# Mutating a nanobody against an archaeal PUA domain protein

The surface this nanobody covers is a patchwork of helices, strands and loops on an archaeal PUA domain-containing protein. All complexes here are computer models, and the binding outcomes drawn from them are predictions, not measurements.

Target: MSAKRRYPLRDSTVREIIKELSPKFGDKIKDIFGKLVEIAELENGAEVIISDGEPILVRTEEEIFPLIPAARSLPLKRVTIDMGAVGPITDGADVMAPGVVDANEEIAPGEIVGIEDERHHKLLALGIALREGSSLPGERGKAIKNLHHVGDEFWDLLKIL

Starting nanobody: QVQLVESGGGLVQAGGSLRLSCAASGFISSLTETYWYRQAPGKEREWVAAISRLGSNKRYADSVKGRFTISRDNAKNTVYLQMNSLKPEDTAVYYCNVDDDGLFGGAISYWGQGTQVTVSA

This is the structural model for those sequences.
Amino acid sequence: MSAKRRYPLRDSTVREIIKELSPKFGDKIKDIFGKLVEIAELENGAEVIISDGEPILVRTEEEIFPLIPAARSLPLKRVTIDMGAVGPITDGADVMAPGVVDANEEIAPGEIVGIEDERHHKLLALGIALREGSSLPGERGKAIKNLHHVGDEFWDLLKIL
Amino acid sequence: QVQLVESGGGLVQAGGSLRLSCAASGFISSLTETYWYRQAPGKEREWVAAISRLGSNKRYADSVKGRFTISRDNAKNTVYLQMNSLKPEDTAVYYCNVDDDGLFGGAISYWGQGTQVTVSA
Repeated sequence: MSAKRRYPLRDSTVREIIKELSPKFGDKIKDIFGKLVEIAELENGAEVIISDGEPILVRTEEEIFPLIPAARSLPLKRVTIDMGAVGPITDGADVMAPGVVDANEEIAPGEIVGIEDERHHKLLALGIALREGSSLPGERGKAIKNLHHVGDEFWDLLKIL
Repeated sequence: QVQLVESGGGLVQAGGSLRLSCAASGFISSLTETYWYRQAPGKEREWVAAISRLGSNKRYADSVKGRFTISRDNAKNTVYLQMNSLKPEDTAVYYCNVDDDGLFGGAISYWGQGTQVTVSA
């Protein structure tokens, strides 16, 4: 996957992006934006926001979300998965309720959440919660839709751009 | 090459306080996190706290919430763990950890040698 075009964004456009993201990620979202903000338009139609040379955000037709390195600086509510679920999640699988060890109870359905392992508590993926936080652990069913994970196509952009 | 050195451990009575430091040398990615873990004798290493590079996101294990505070001074390339209201069960060797993802991947995990914290009843 490669960029068709890459160019600086106007300050007003950056402010609009921050305003769009603040309800989802809080006011701390502005902190991932540096002095030079660029956009890269990818061949698949997705857009990557680049701050001071570092890719920080992806916009698709469906969602705008931070890339995992930038997401580490955001106050995302976290869901902890068991070690058996790590492999499937890093292969792109959705998080199933039996794989959830713990979850922030304040998570709302539709919220973008951070997914971390139970041993080291390192951010492995971002997902969209399909249930409220208290219902994420369970005996069966999908709990979180996988949105972006280490090793996916967006992760590979971090190495190229 | 990154090197991490923990300091500030020692012997303290229950209810007391200690401040641990994790000083890093070398280049670390601007987006990486710094973690504290601890390992008590005969137990597995457990996570204690994490802080983002900018200090904007701080996370804690339930067992230490409200008692421990993680912070950082980027000018000194040092992360701190302020431990208040210490309990005998906090006795452990405390380790700091940084994963160096390079600019955006290629994880290399760096660990310090640890600092002993002993909390007497």

Numbering runs sequentially along each chain, not by an antibody scheme. Every mutation is in the binder.

## p.Asp99Glu

The starting nanobody is the current lead, but it docks too uncertainly to assign contacts. Does lengthening its CDR3 Asp99 to glutamate make a better binder?

No, a worse one is predicted. Docking stays uncertain, so contacts offer no explanation.

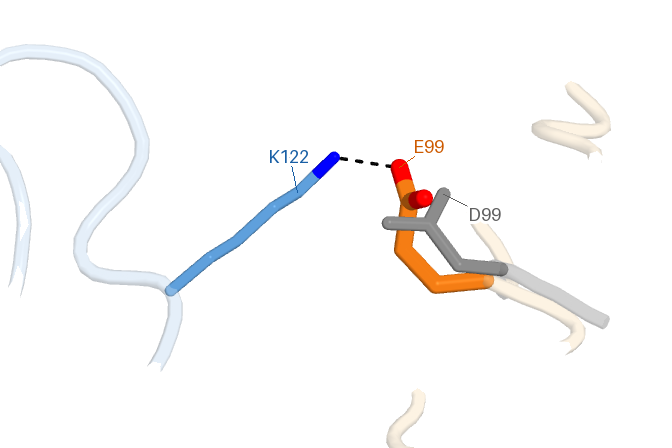
p.Asp99Glu near target Lys122, with the old side chain gray, the new one orange and target residues blue. Here and below, any dashes link polar atoms that lie close in one sampled model; only those that persist from model to model count as bonds in the text.

## p.Tyr35Asn + p.Arg59Tyr

Neither CDR1 Tyr35 nor CDR2 Arg59 has a known partner. Which should bind more tightly, this design or the current lead?

The lead, by prediction. The design finds no reliable position, and neither mutation can be blamed individually.

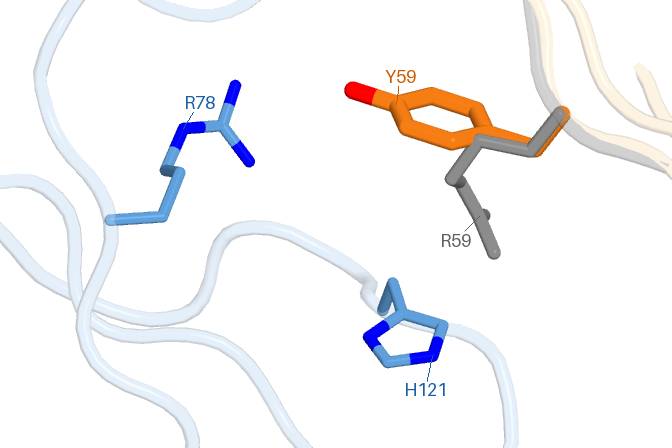
p.Arg59Tyr near target Arg78 and His121.

## p.Asp99Tyr + p.Phe104Met

Two CDR3 residues without assignable contacts change, an acid to an aromatic and an aromatic to a flexible chain. What follows for binding?

Reduced binding is predicted, and the unresolved complex does not show why.

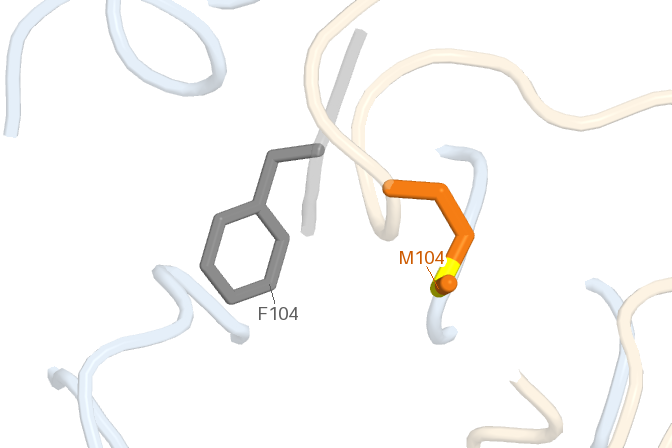
p.Phe104Met, with no target residue close enough to draw.

## p.Ser56Arg + p.Asp99Asn

CDR2 Ser56 gains a positive charge and Asp99 loses a negative one; neither has established contacts. Does this impair binding?

Yes, predicted binding is impaired. Placement remains uncertain, and the starting sequence keeps the lead.

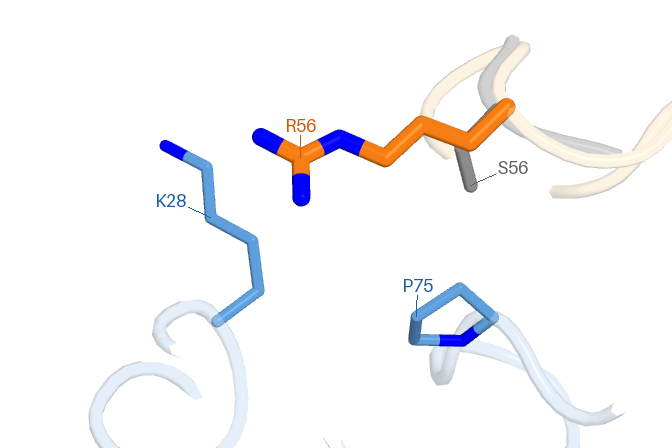
p.Ser56Arg near target Lys28 and Pro75.

## p.Ser30Arg

CDR1 Ser30, also without a known partner, becomes long and positively charged. What happens to binding strength?

Predicted strength increases greatly, making this the current lead. The complex is now well defined, with Arg30 hydrogen-bonding to target Ser51 and the backbone of target Ile32. Arginine's reach and multiple hydrogen-bond donors probably anchor the loop.

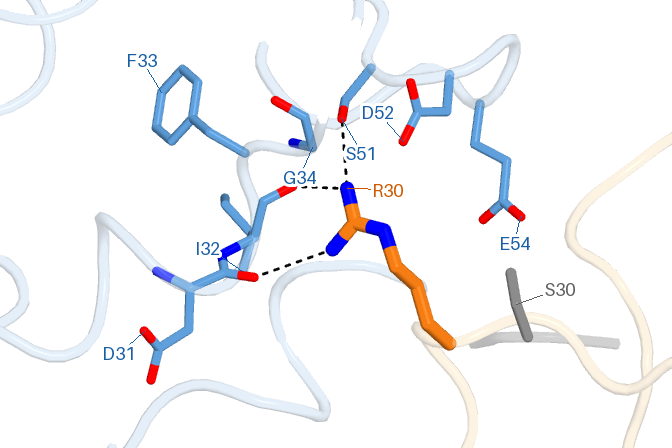
p.Ser30Arg amid target residues including Ile32, Ser51 and Glu54.

## p.Asn57His + p.Asp101Leu

CDR2 Asn57 hydrogen-bonds to the backbone of target Arg72 and Leu74. CDR3 Asp101 forms a salt bridge with target Arg72 and rests against Trp155. Does replacing both outperform the current lead?

No, the design is predicted to underperform badly, and docking becomes unreliable. Leucine cannot keep the salt bridge, a plausible cause, although histidine may contribute.

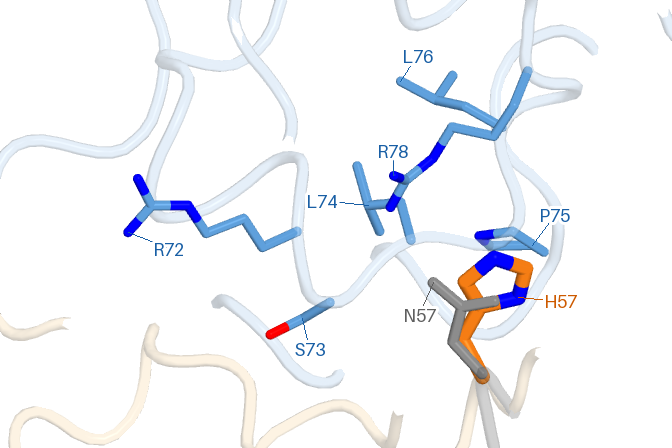
p.Asn57His near target Arg72, Ser73 and Leu74.

## p.Glu33Asp

CDR1 Glu33 lies against target Arg72. Does a shorter acid make a better binder?

No, a far worse one is predicted, with no dependable placement. The charge is unchanged, so glutamate's extra reach probably matters.

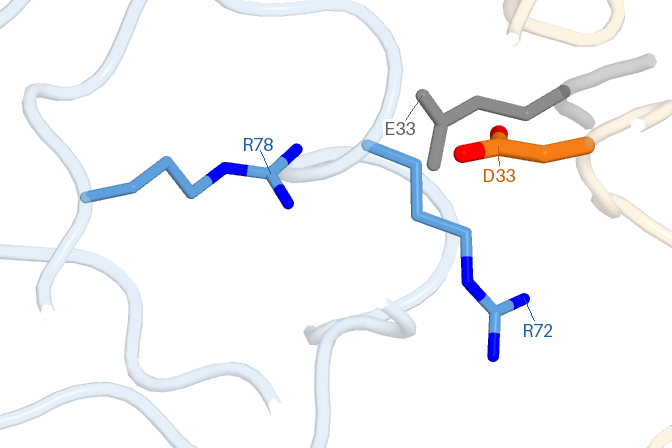
p.Glu33Asp near target Arg72 and Arg78.

## p.Arg30Leu

Leucine replaces Arg30, which hydrogen-bonds to target Ile32 and Ser51. Which binds more tightly, this design or the current lead?

The lead is predicted to. Leu30 packs against target Glu54, and the backbone of binder Ser56 bonds to target Lys28, but binder Ser29, Leu31 and Leu54 each lose a contact. A hydrocarbon side chain apparently cannot replace arginine's polar anchor.

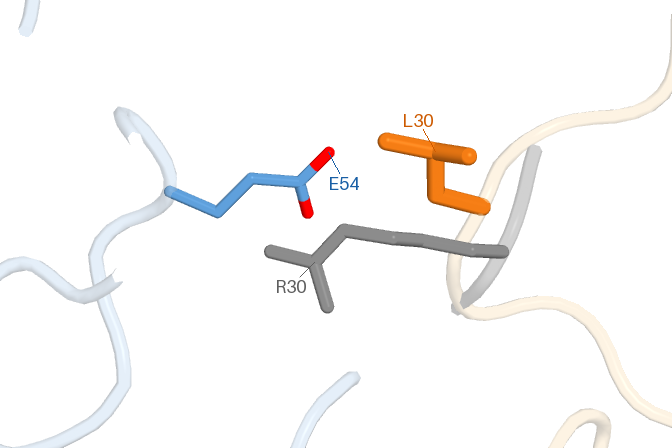
p.Arg30Leu beside target Glu54.

## p.Tyr35Asn

Binder Tyr35, which packs against target Lys122, now changes alone. What is the consequence?

Predicted binding is sharply reduced, and the complex loses definition. Small, polar asparagine probably offers too little surface to lysine's hydrocarbon stem.

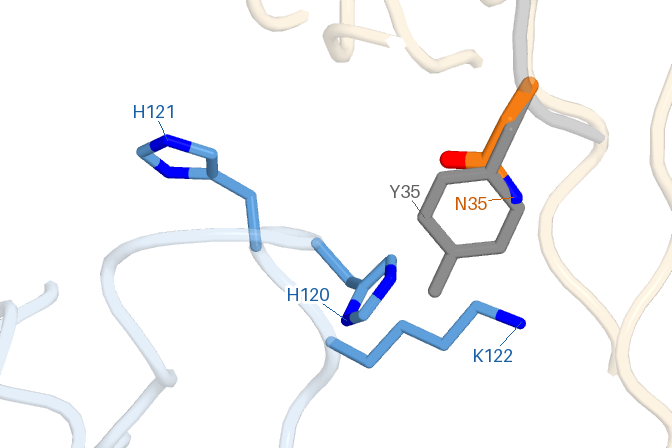
p.Tyr35Asn near target His120, His121 and Lys122.

## p.Gly102Arg

CDR3 Gly102 only grazes target Leu158. Does a bulky arginine impair binding?

No, predicted binding improves, and this becomes the current lead. Arg102 packs and forms a salt bridge with target Glu54, and hydrogen-bonds to the backbone of Gly53 and Leu158. Binder Asp101 also gains contact with target Pro69. Arginine likely spans a gap that glycine leaves empty.

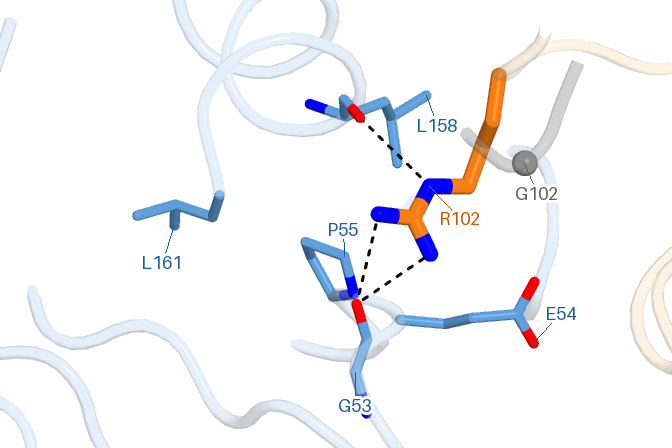
p.Gly102Arg near target Gly53, Glu54 and Leu158.

## p.Tyr35Ile + p.Arg102Ser

Binder Tyr35 rests on target Lys122, while Arg102 engages target Gly53, Glu54 and Leu158. How do two smaller side chains affect binding strength?

Predicted strength decreases. Ile35 still packs against target Lys122, and binder Asn57 gains contact with target Ser73, but Ser102 holds no lasting contact. Losing arginine's reach seems the likelier cause, though neither mutation is isolated.

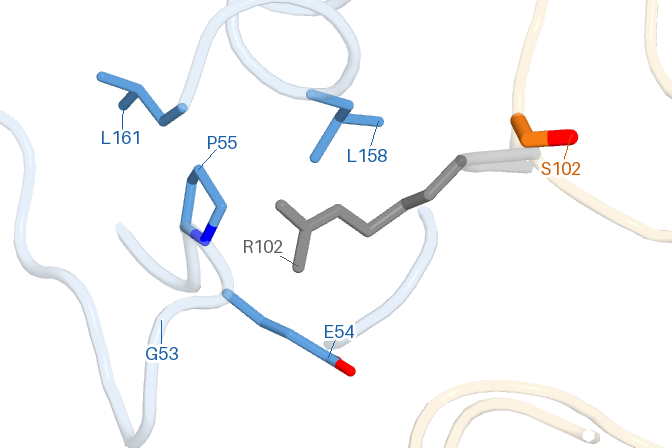
p.Arg102Ser near target Gly53, Glu54 and Leu158.

## p.Thr32Phe

CDR1 Thr32 just brushes target Arg72. Does a phenylalanine here outperform the current lead?

No, it falls far short in the prediction. Phe32 finds no stable partner. Binder Arg30 gains packing and a salt bridge with target Glu54, but binder Ser29 loses its hydrogen bond there, and Leu31 leaves target Glu54 and Ala70. The ring probably displaces the loop.

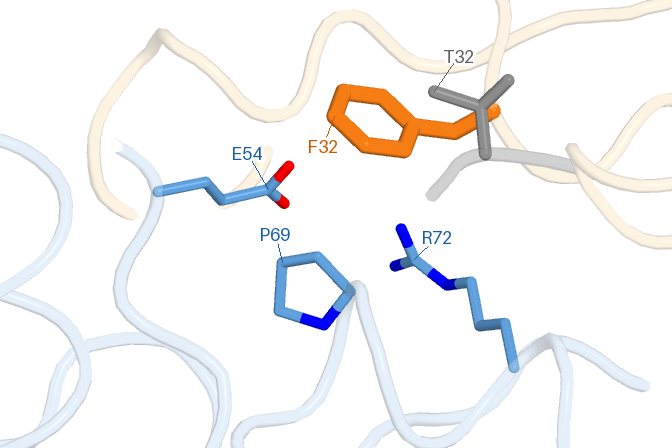
p.Thr32Phe near target Glu54, Pro69 and Arg72.

## p.Thr32Tyr + p.Asp99Gln

Binder Thr32 skims target Arg72, and Asp99 forms a salt bridge with target Lys122. Do tyrosine and glutamine make a better binder?

No, a much worse one is predicted, without reliable docking. Another ring at position 32 and a lost charge pair could each be responsible.

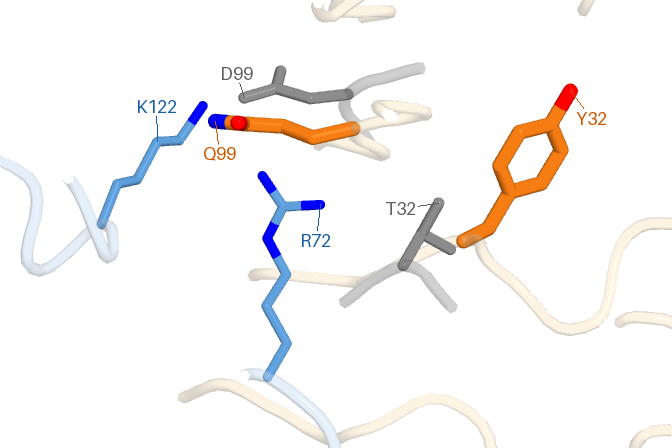
p.Thr32Tyr + p.Asp99Gln near target Arg72 and Lys122.

## p.Ser52Ala + p.Asn57Leu

In CDR2, Ser52 packs against target Ser73, and Asn57 bonds to the backbone of target Arg72 and Leu74. Which binds more tightly, this less polar design or the current lead?

The design does, by prediction, and takes the lead. Ala52 keeps the packing, while Leu57 lightly touches target Arg72 through Pro75. Binder Leu54 gains contact with target Ile32, and binder Ser56 loses a hydrogen bond to target Ser73. Binder Arg102 gives up its salt bridge but bonds to the backbone of target Leu161. Better nonpolar fit may outweigh the losses, though neither mutation can be credited alone.

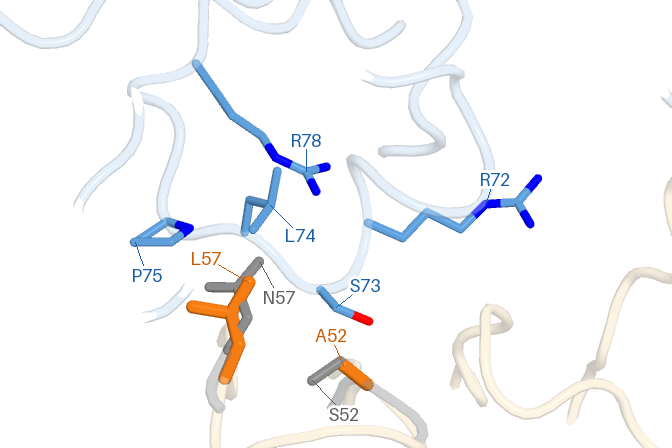
p.Ser52Ala + p.Asn57Leu near target Arg72, Ser73, Leu74 and Pro75.

## p.Gly55Asn + p.Gly105Pro

CDR2 Gly55 makes slight contact with target Asp31, as CDR3 Gly105 does with target Lys159. What does replacing both glycines do?

Enhanced binding is predicted, and both mutations are kept. Asn55 packs against target Asp31 and Ser73, hydrogen-bonding to the former and to the latter's backbone. Pro105 rests on target Val150. Binder Glu33 gains a salt bridge with target Arg78, and Leu57 settles against target Lys28 and Leu74, although binder Arg30 and Arg102 lose hydrogen bonds to the target backbone. New contacts and stiffer loops may both help.

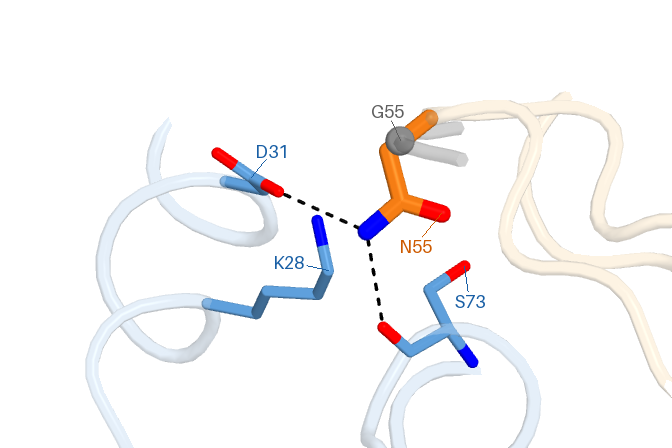
p.Gly55Asn near target Lys28, Asp31 and Ser73.

## What this target wants from a binder

The best design carries p.Ser30Arg + p.Ser52Ala + p.Gly55Asn + p.Asn57Leu + p.Gly102Arg + p.Gly105Pro. It docks confidently and is predicted to bind far better than the start.

Final nanobody: QVQLVESGGGLVQAGGSLRLSCAASGFISRLTETYWYRQAPGKEREWVAAIARLNSLKRYADSVKGRFTISRDNAKNTVYLQMNSLKPEDTAVYYCNVDDDRLFPGAISYWGQGTQVTVSA

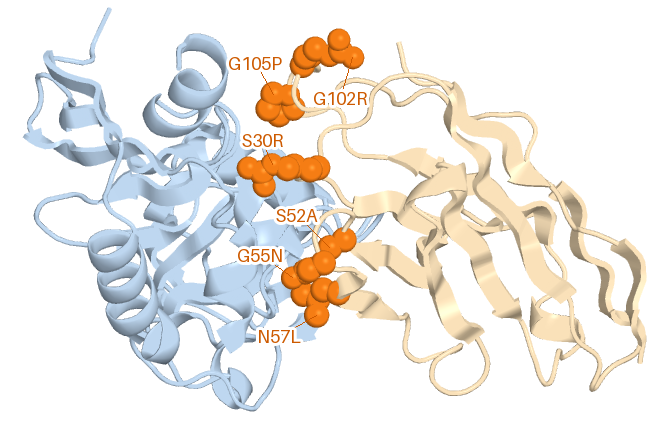
The final complex, with the target pale blue, the binder pale orange and mutated side chains as orange spheres.

The predictions favor a long hydrogen-bond donor at binder position 30, where arginine reaches target Ser51. They also favor acids facing target Arg72 and Arg78: binder Glu33, Asp101 and Asp99, which now pairs with Arg72. Position 35 appears to need a substantial packing surface for target Lys122.

Around target Ser73, the models prefer nonpolar Ala52, Leu54 and Leu57 alongside hydrogen-bonding Asn55, while binder Pro105 covers target Val150. These four mutations were only tested in pairs. Arginine at 102 helps on arrival, although it keeps no steady contact in the final model. Untested framework residues Tyr37, Glu44 and Trp47 meet target His120, Arg119 and His121, respectively.

The predictions argue against aromatic rings at binder position 32, a shorter acid at 33, asparagine at 35 and leucine at 30. Replacing Asp99 or Asp101 also accompanies weaker predicted binding every time, though mostly alongside another mutation.